Interviewer: The target is a DUF4783 domain-containing protein from Bacteroidota: MKQLLLFLMVAPTFMAVNTNLAGISKALGDGDATALGNYFDDSVEVAILEQEDFYNKTQAVEKVRAFFQSHQPRSFNQIHKGSSQSSDSQYCIGDLVTADAKYRVYIYMKNVDGKTLIQELRFNKE

The starting minibinder is: QLQNQFLRMMIEQLEDLLEQGASPEKIARRARAFKQFLARFPEAAQLANQIIDIAENGGSQEEIQEKLFELFDALHELRRELQRQQ

The two are predicted to dock like this:
């Protein structure tokens, strides 16, 4: 019983490292800017169409929330992802299907204090 | 401002190369195009030169893809460093 509980505690930690992109994908597809914000670094570059800037986490969440309110997500599908063996970074390119259009999403993530956090999030209309 | 715009453009071109699984020759050609601008950023310039060397010496796809990712990573860090200096 104690070993099972220890396994569950270790497994969620390991799964969280392996599933950060899964959680990000779910938040994008659900249009959940608050949940997505849990994966933002303290400073994140958000680029929506022709507008881009560096924001703190709270500002980034509000920018993305406004985008989701105007372009309600229906699904997100990963198209391409990668990481470097020598790097603490990862990237993902995917398609966000919304009520009005499809957007190509570019996600750049870096390991920060043992957590893989978003440092850049970009939405381009397809 | 212009520096950040060029770095953004380079990142976007590297994303395209990564997404398409571009050949070593295409990757090296792109790295050569970046050299003049990257000369002002020694670490990025060194990575671009290593990409060119890998392609010229018949290096593997895996070898050049890893170096391409390192350059991609370095350009992202440069943009964040430049933002912190503003």
């Amino acid at each position: 019983m104690k070993q099972l509980l220890l396994f569950l505690m270790v497994a969620p930690t390991f799964m969280a490292v392996n599933t950060n992109l899964a959680g990000i994908s779910k938040a994008l597809g659900d249009g959940d800017a608050t949940a997505l914000g849990n994966y933002f670094d303290d400073s994140v570059e958000v680029a929506i169409l022709e507008q881009e800037d560096f924001y703190n986490k709270t500002q980034a969440v509000e920018k993305v929330r406004a985008f989701f309110q105007s372009h309600q997500p229906r699904s997100f599908n990963q198209i391409h992802k990668g990481s470097s063996q020598s790097s603490d970074s990862q990237y993902c390119i995917g398609d966000l299907v919304t009520a009005d259009a499809k957007y190509r999403v570019y996600i750049y993530m870096k390991n920060v204090d043992g957590k893989t956090l978003i440092q850049e999030l970009r939405f381009n209309k397809e | 401002q212009l520096q950040n715009q060029f770095l953004r453009m380079m990142i976007e071109q590297l994303e395209d190369l990564l997404e398409q699984g571009a050949s070593p020759e295409k990757i090296a050609r792109r790295a050569r195009a970046f050299k003049q601008f990257l000369a002002r950023f020694p670490e990025a310039a060194q990575l671009a030169n290593q990409i060119i060397d890998i392609a010229e010496n018949g290096g593997s796809q895996e070898e050049i893809q890893e170096k391409l990712f390192e350059l991609f990573d370095a350009l992202h860090e440069l943009r964040r460093e430049l933002q912190r200096q503003q």

All structures and binding outcomes here are computed, not measured.

What does E66I+Q83H do?

Designer: It scores above the starting design and becomes the parent. On binder helix 4, I66 gives up glutamate's hydrogen bonds to target S84, Q85 and S86, suggesting they are dispensable. H83 rests against target F54, as glutamine did, and binder R80 joins it there. Neither mutation can be credited alone.

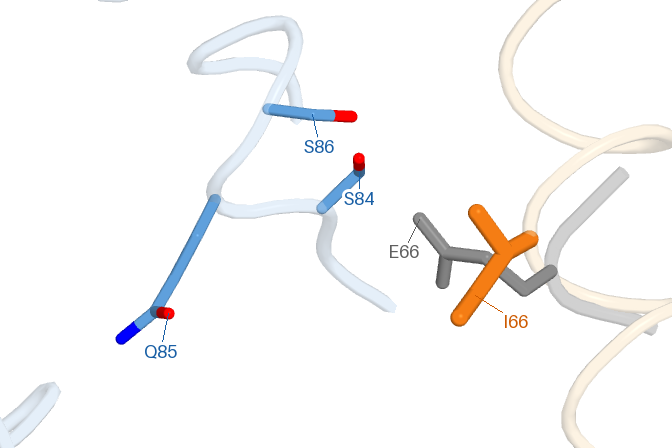
E66I near target S84, Q85 and S86, with the old side chain gray, the new orange and target residues blue. The close-ups each come from a single predicted structure, whose polar contacts are dashed; some don't hold up in repeat predictions, and the text doesn't count them.

Interviewer: And F34Q+F72W?

Designer: A large predicted loss. Binder F72 lies against target Y91 and Y108, whereas W72 keeps only Y91. Binder position 34, on helix 2, makes no lasting target contact, so a polar residue there may instead disturb the fold.

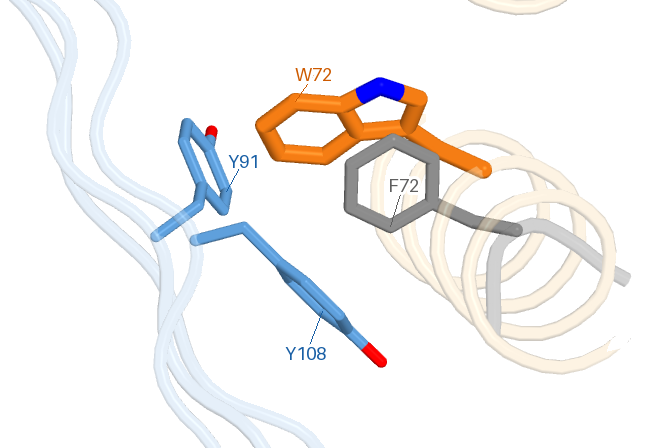
F72W beside target Y91 and Y108.

Interviewer: What about F72Y+R79S?

Designer: It scores far below the parent. Tyrosine also loses target Y108, while serine removes the salt bridges to target E45 and E52. Either loss could matter.

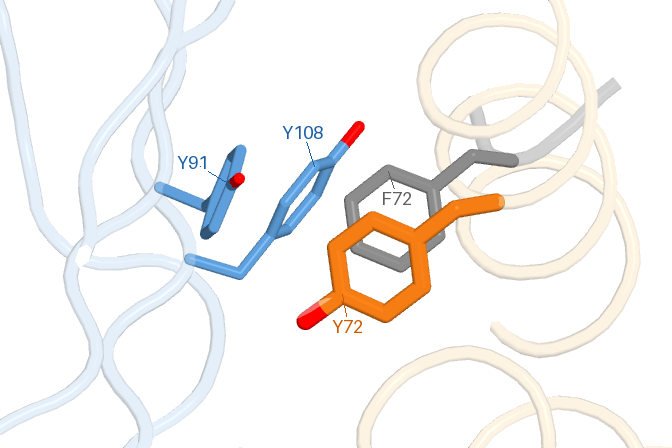
F72Y with target Y91 and Y108.

Interviewer: How does D73Q+H76M fare?

Designer: It is far inferior by the score. In the parent, D73 hydrogen-bonds to target S87, S89 and Y108, and H76 to target E120. The variant cannot be placed reliably, so this polar network may help anchor helix 4.

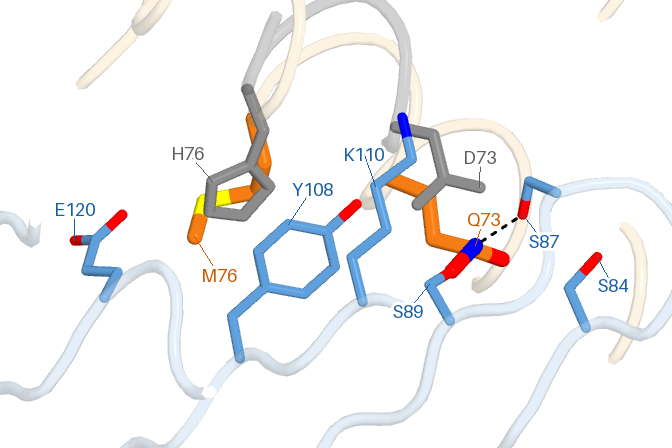
D73Q+H76M with target S87, S89, Y108 and E120.

Interviewer: R8M+E12W+H83I?

Designer: That is computed to be strongly unfavorable, and its position on the target is uncertain. Neutral methionine cannot replace R8's salt bridges to target E45, E52 and E120, a plausible cause, though the other mutations may contribute.

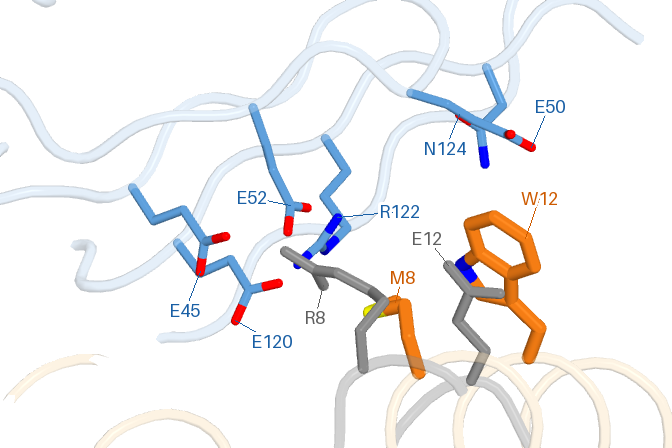
R8M+E12W with target E45, E52, E120 and R122.

Interviewer: What happens with R80Y+H83Y?

Designer: It scores far lower. Both tyrosines touch target F54, and Y80 preserves the hydrogen bonds to the target backbone at S43 and Q119. Binder R8 loses its bridge to target E120, but otherwise the contacts explain little.

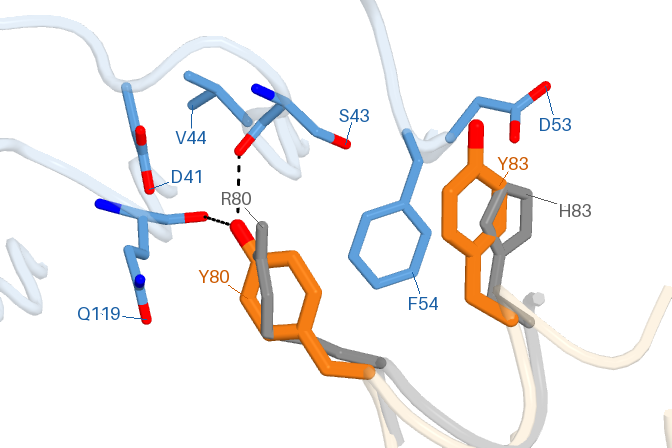
R80Y+H83Y near target S43, F54 and Q119.

Interviewer: And R8Y+R79K?

Designer: The predicted loss is large. K79 still pairs with target E45 and E52, but Y8 finds no stable partner. That points to the missing charge at binder position 8, although binder F72 also slips off target Y91.

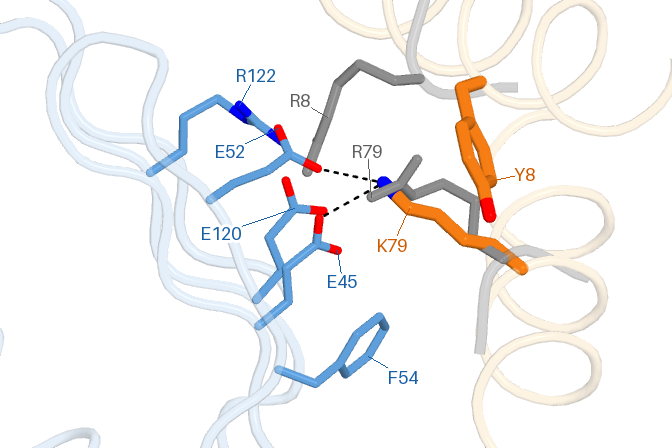
R8Y+R79K with target E45, E52 and E120.

Interviewer: How about E12S+D73K+H76Q?

Designer: It is inferior by the score. S12 gives up only a glancing contact with target R122. K73 trades aspartate's hydrogen bonds for a salt bridge to target D88, and Q76 hydrogen-bonds to target E45 and E120. These new pairings apparently fail to compensate.

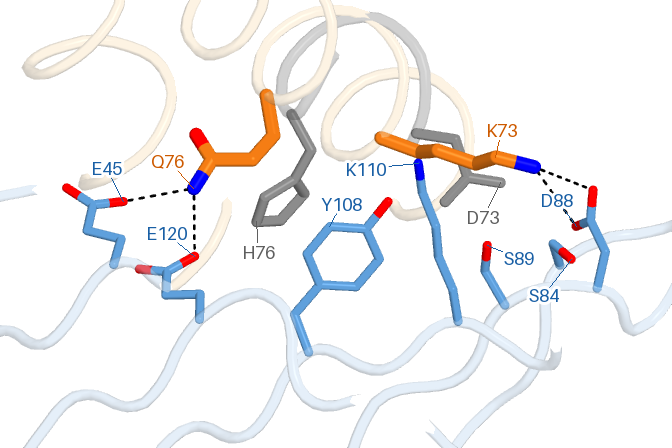
D73K+H76Q among target E45, D88, S89, Y108 and E120.

Interviewer: E12D+R80L?

Designer: This variant scores far below the parent. D12 gains a salt bridge to target R122, and L80 still touches target F54. Leucine's side chain cannot hydrogen-bond to the target backbone at S43 and Q119, however, which may be the greater cost.

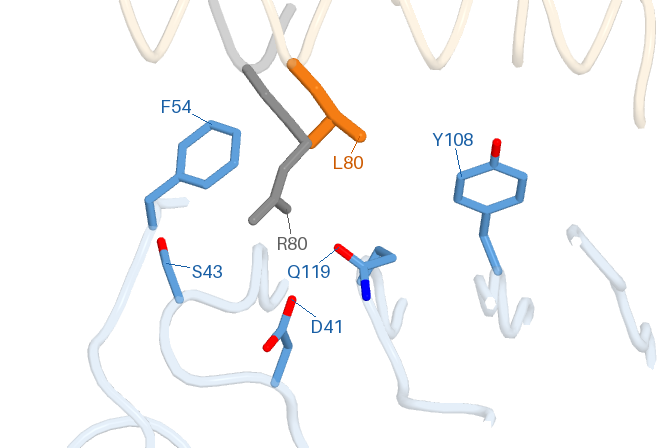
R80L beside target S43, F54 and Q119.

Interviewer: What does D16E+Q65F+F69H give?

Designer: A predicted gain, and all three mutations carry forward. H69 stays against target Y91 and adds hydrogen bonds to target S89 and the S83 backbone. A polar ring seems suited to this serine-rich patch. Binder E16 and F65 make no persistent target contact, but may still contribute.

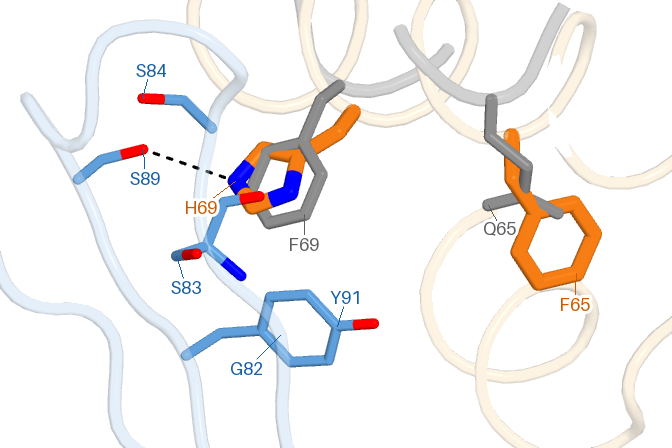
F69H+Q65F with target S83, S84, S89 and Y91.

Interviewer: And L18V+H69T+H83F?

Designer: It is far inferior to the new parent by the score. T69 touches the same patch without histidine's hydrogen bonds, and binder D73 loses its bond to target S89. V18 adds packing but drops a backbone hydrogen bond to target H80, while F83 retains target F54. The lost polar contacts are a likely explanation.

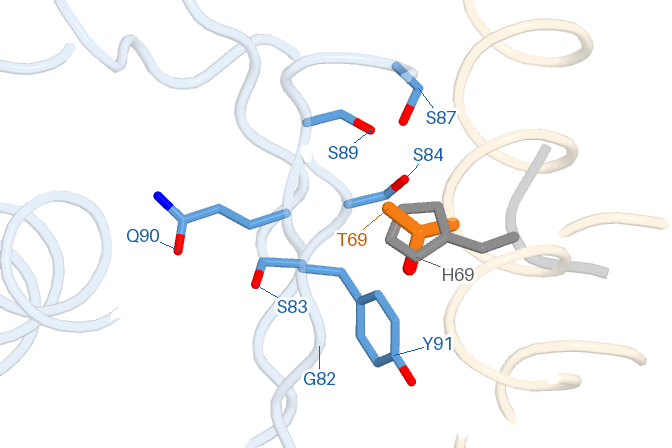
H69T near target S83, S84, S89 and Y91.

Interviewer: What about R8M+D73G+R79L?

Designer: It is computed to be highly unfavorable, with no dependable placement. It removes arginines that pair with target E45 and E52, along with the aspartate bonded to target S89 and Y108. Glycine may also weaken the helix.

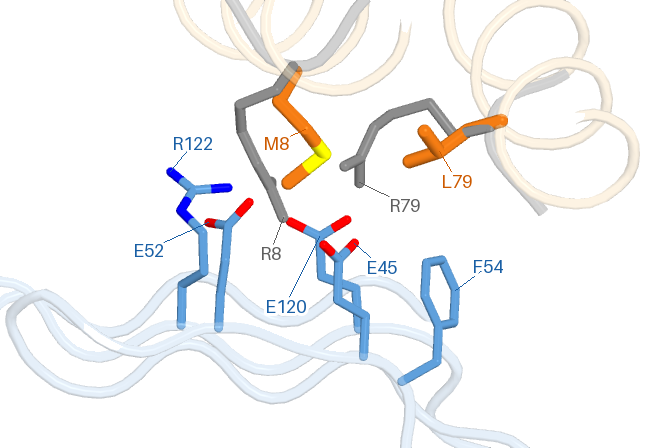
R8M+R79L, overlaid on the parent's pose, with target E45, E52 and E120.

Interviewer: How does E15F+F72W do?

Designer: It is superior by the score and becomes the parent. The binder shifts, and W72 spreads across target Y91, Y106, I107 and Y108 while hydrogen-bonding to E120. F15 lies on target Y91 and I93, giving up a salt bridge to R122 but removing a negative charge near E120. Tryptophan accompanied a loss alongside F34Q, so its value may depend on its surroundings.

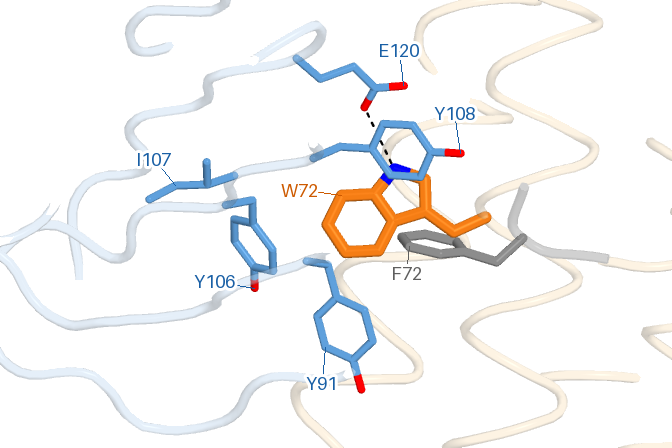
F72W with target Y91, Y106, I107, Y108 and E120.

Interviewer: W72N+H83V?

Designer: A large predicted loss. N72 hydrogen-bonds to target Y106 and E120 but lacks tryptophan's broad packing, whereas V83 still meets target F54. Hydrogen bonds alone appear a poor substitute for the large ring.

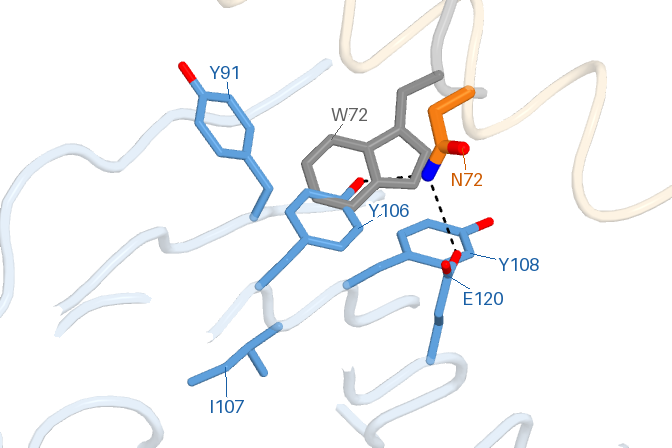
W72N beside target Y91, Y106, Y108 and E120.

Interviewer: And Q5H+E16A?

Designer: It scores about level with the parent, which stays. H5 only grazes target E52, as glutamine did. A16 loses a hydrogen bond to target Y106, apparently at little cost.

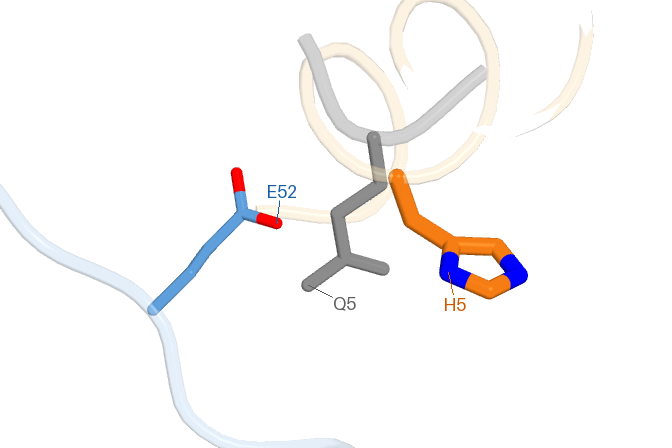
Q5H near target E52.

Interviewer: What comes of Q5K+L17M?

Designer: It is computed to be favorable, and both mutations are kept. Neither residue holds a target contact, so the effect may be indirect. Binder R8 switches from target E52 to E45 and E120, and binder E16 settles against target R104, but the cause remains unclear.

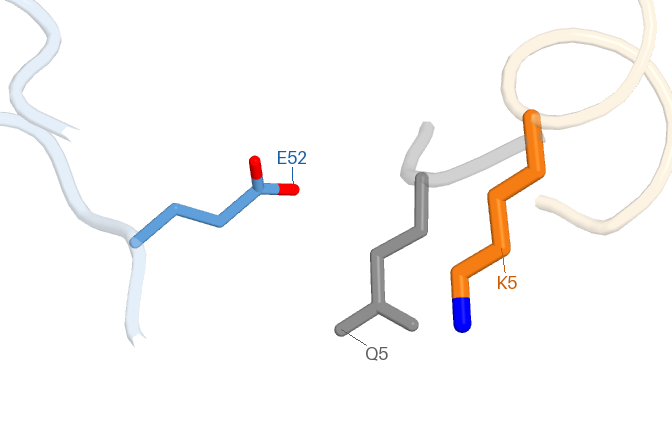
Q5K with target E52.

Interviewer: And F65Q+H76R?

Designer: It scores far below the parent. Q65 replaces packing against target H80 with a hydrogen bond. R76 forms salt bridges to target E45 and E120, while binder R8 loses those same partners and moves to target E52. The arginines may be competing.

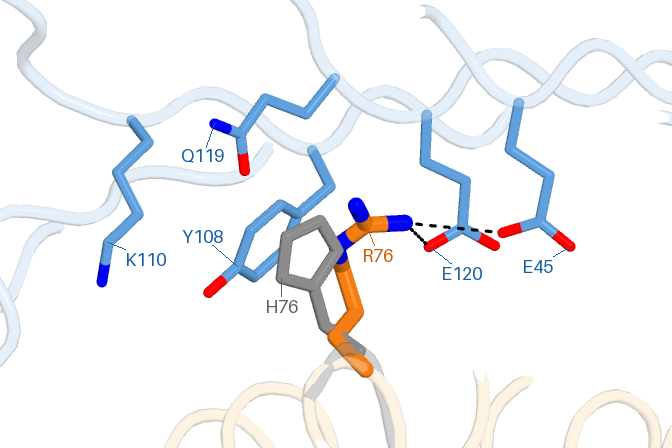
H76R among target E45, Y108, Q119 and E120.

Interviewer: Which design is best overall?

Designer: The one carrying Q5K+E15F+D16E+L17M+Q65F+E66I+F69H+F72W+Q83H. It scores far above the start, and its interface is predicted with confidence.

Its sequence is: QLQNKFLRMMIEQLFEMLEQGASPEKIARRARAFKQFLARFPEAAQLANQIIDIAENGGSQEEIFIKLHELWDALHELRRELHRQQ

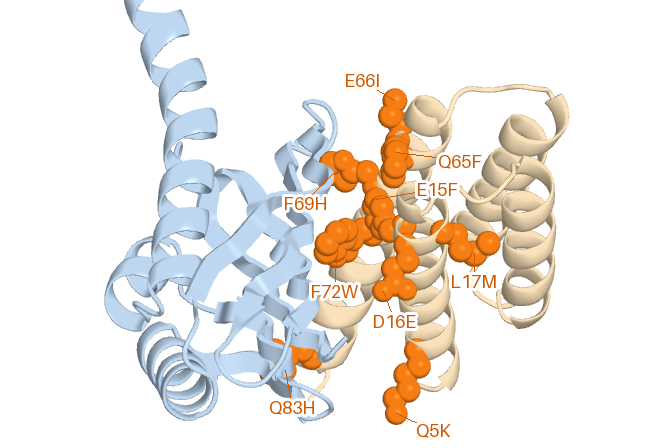
The final complex, with the target pale blue, the binder pale orange and side chains changed from the start as orange spheres.

Interviewer: What does this target want from a binder?

Designer: The predictions favor helices 1 and 4 lying across the target's strands, with aromatic rings at the center. Binder F15 and W72 together cover target Y91, I93, Y106 and Y108.

Around them, they favor specific hydrogen bonds: binder H69 and D73 to the target's serine patch, binder H76 to target Q119 and E120, and binder R80 to the target backbone. Positive side chains at binder positions 8 and 79 meet target E45, E52 and E120. Binder glutamates at 12, 16, 19 and 77 pair with target R122, R104 and K110.

The predictions disfavor variants that remove the charge at binder position 8, shrink W72, or replace H69, D73, H76 or R80, though each of these changes comes with other mutations. A new salt bridge is no assurance of a predicted gain, especially when it displaces an existing one.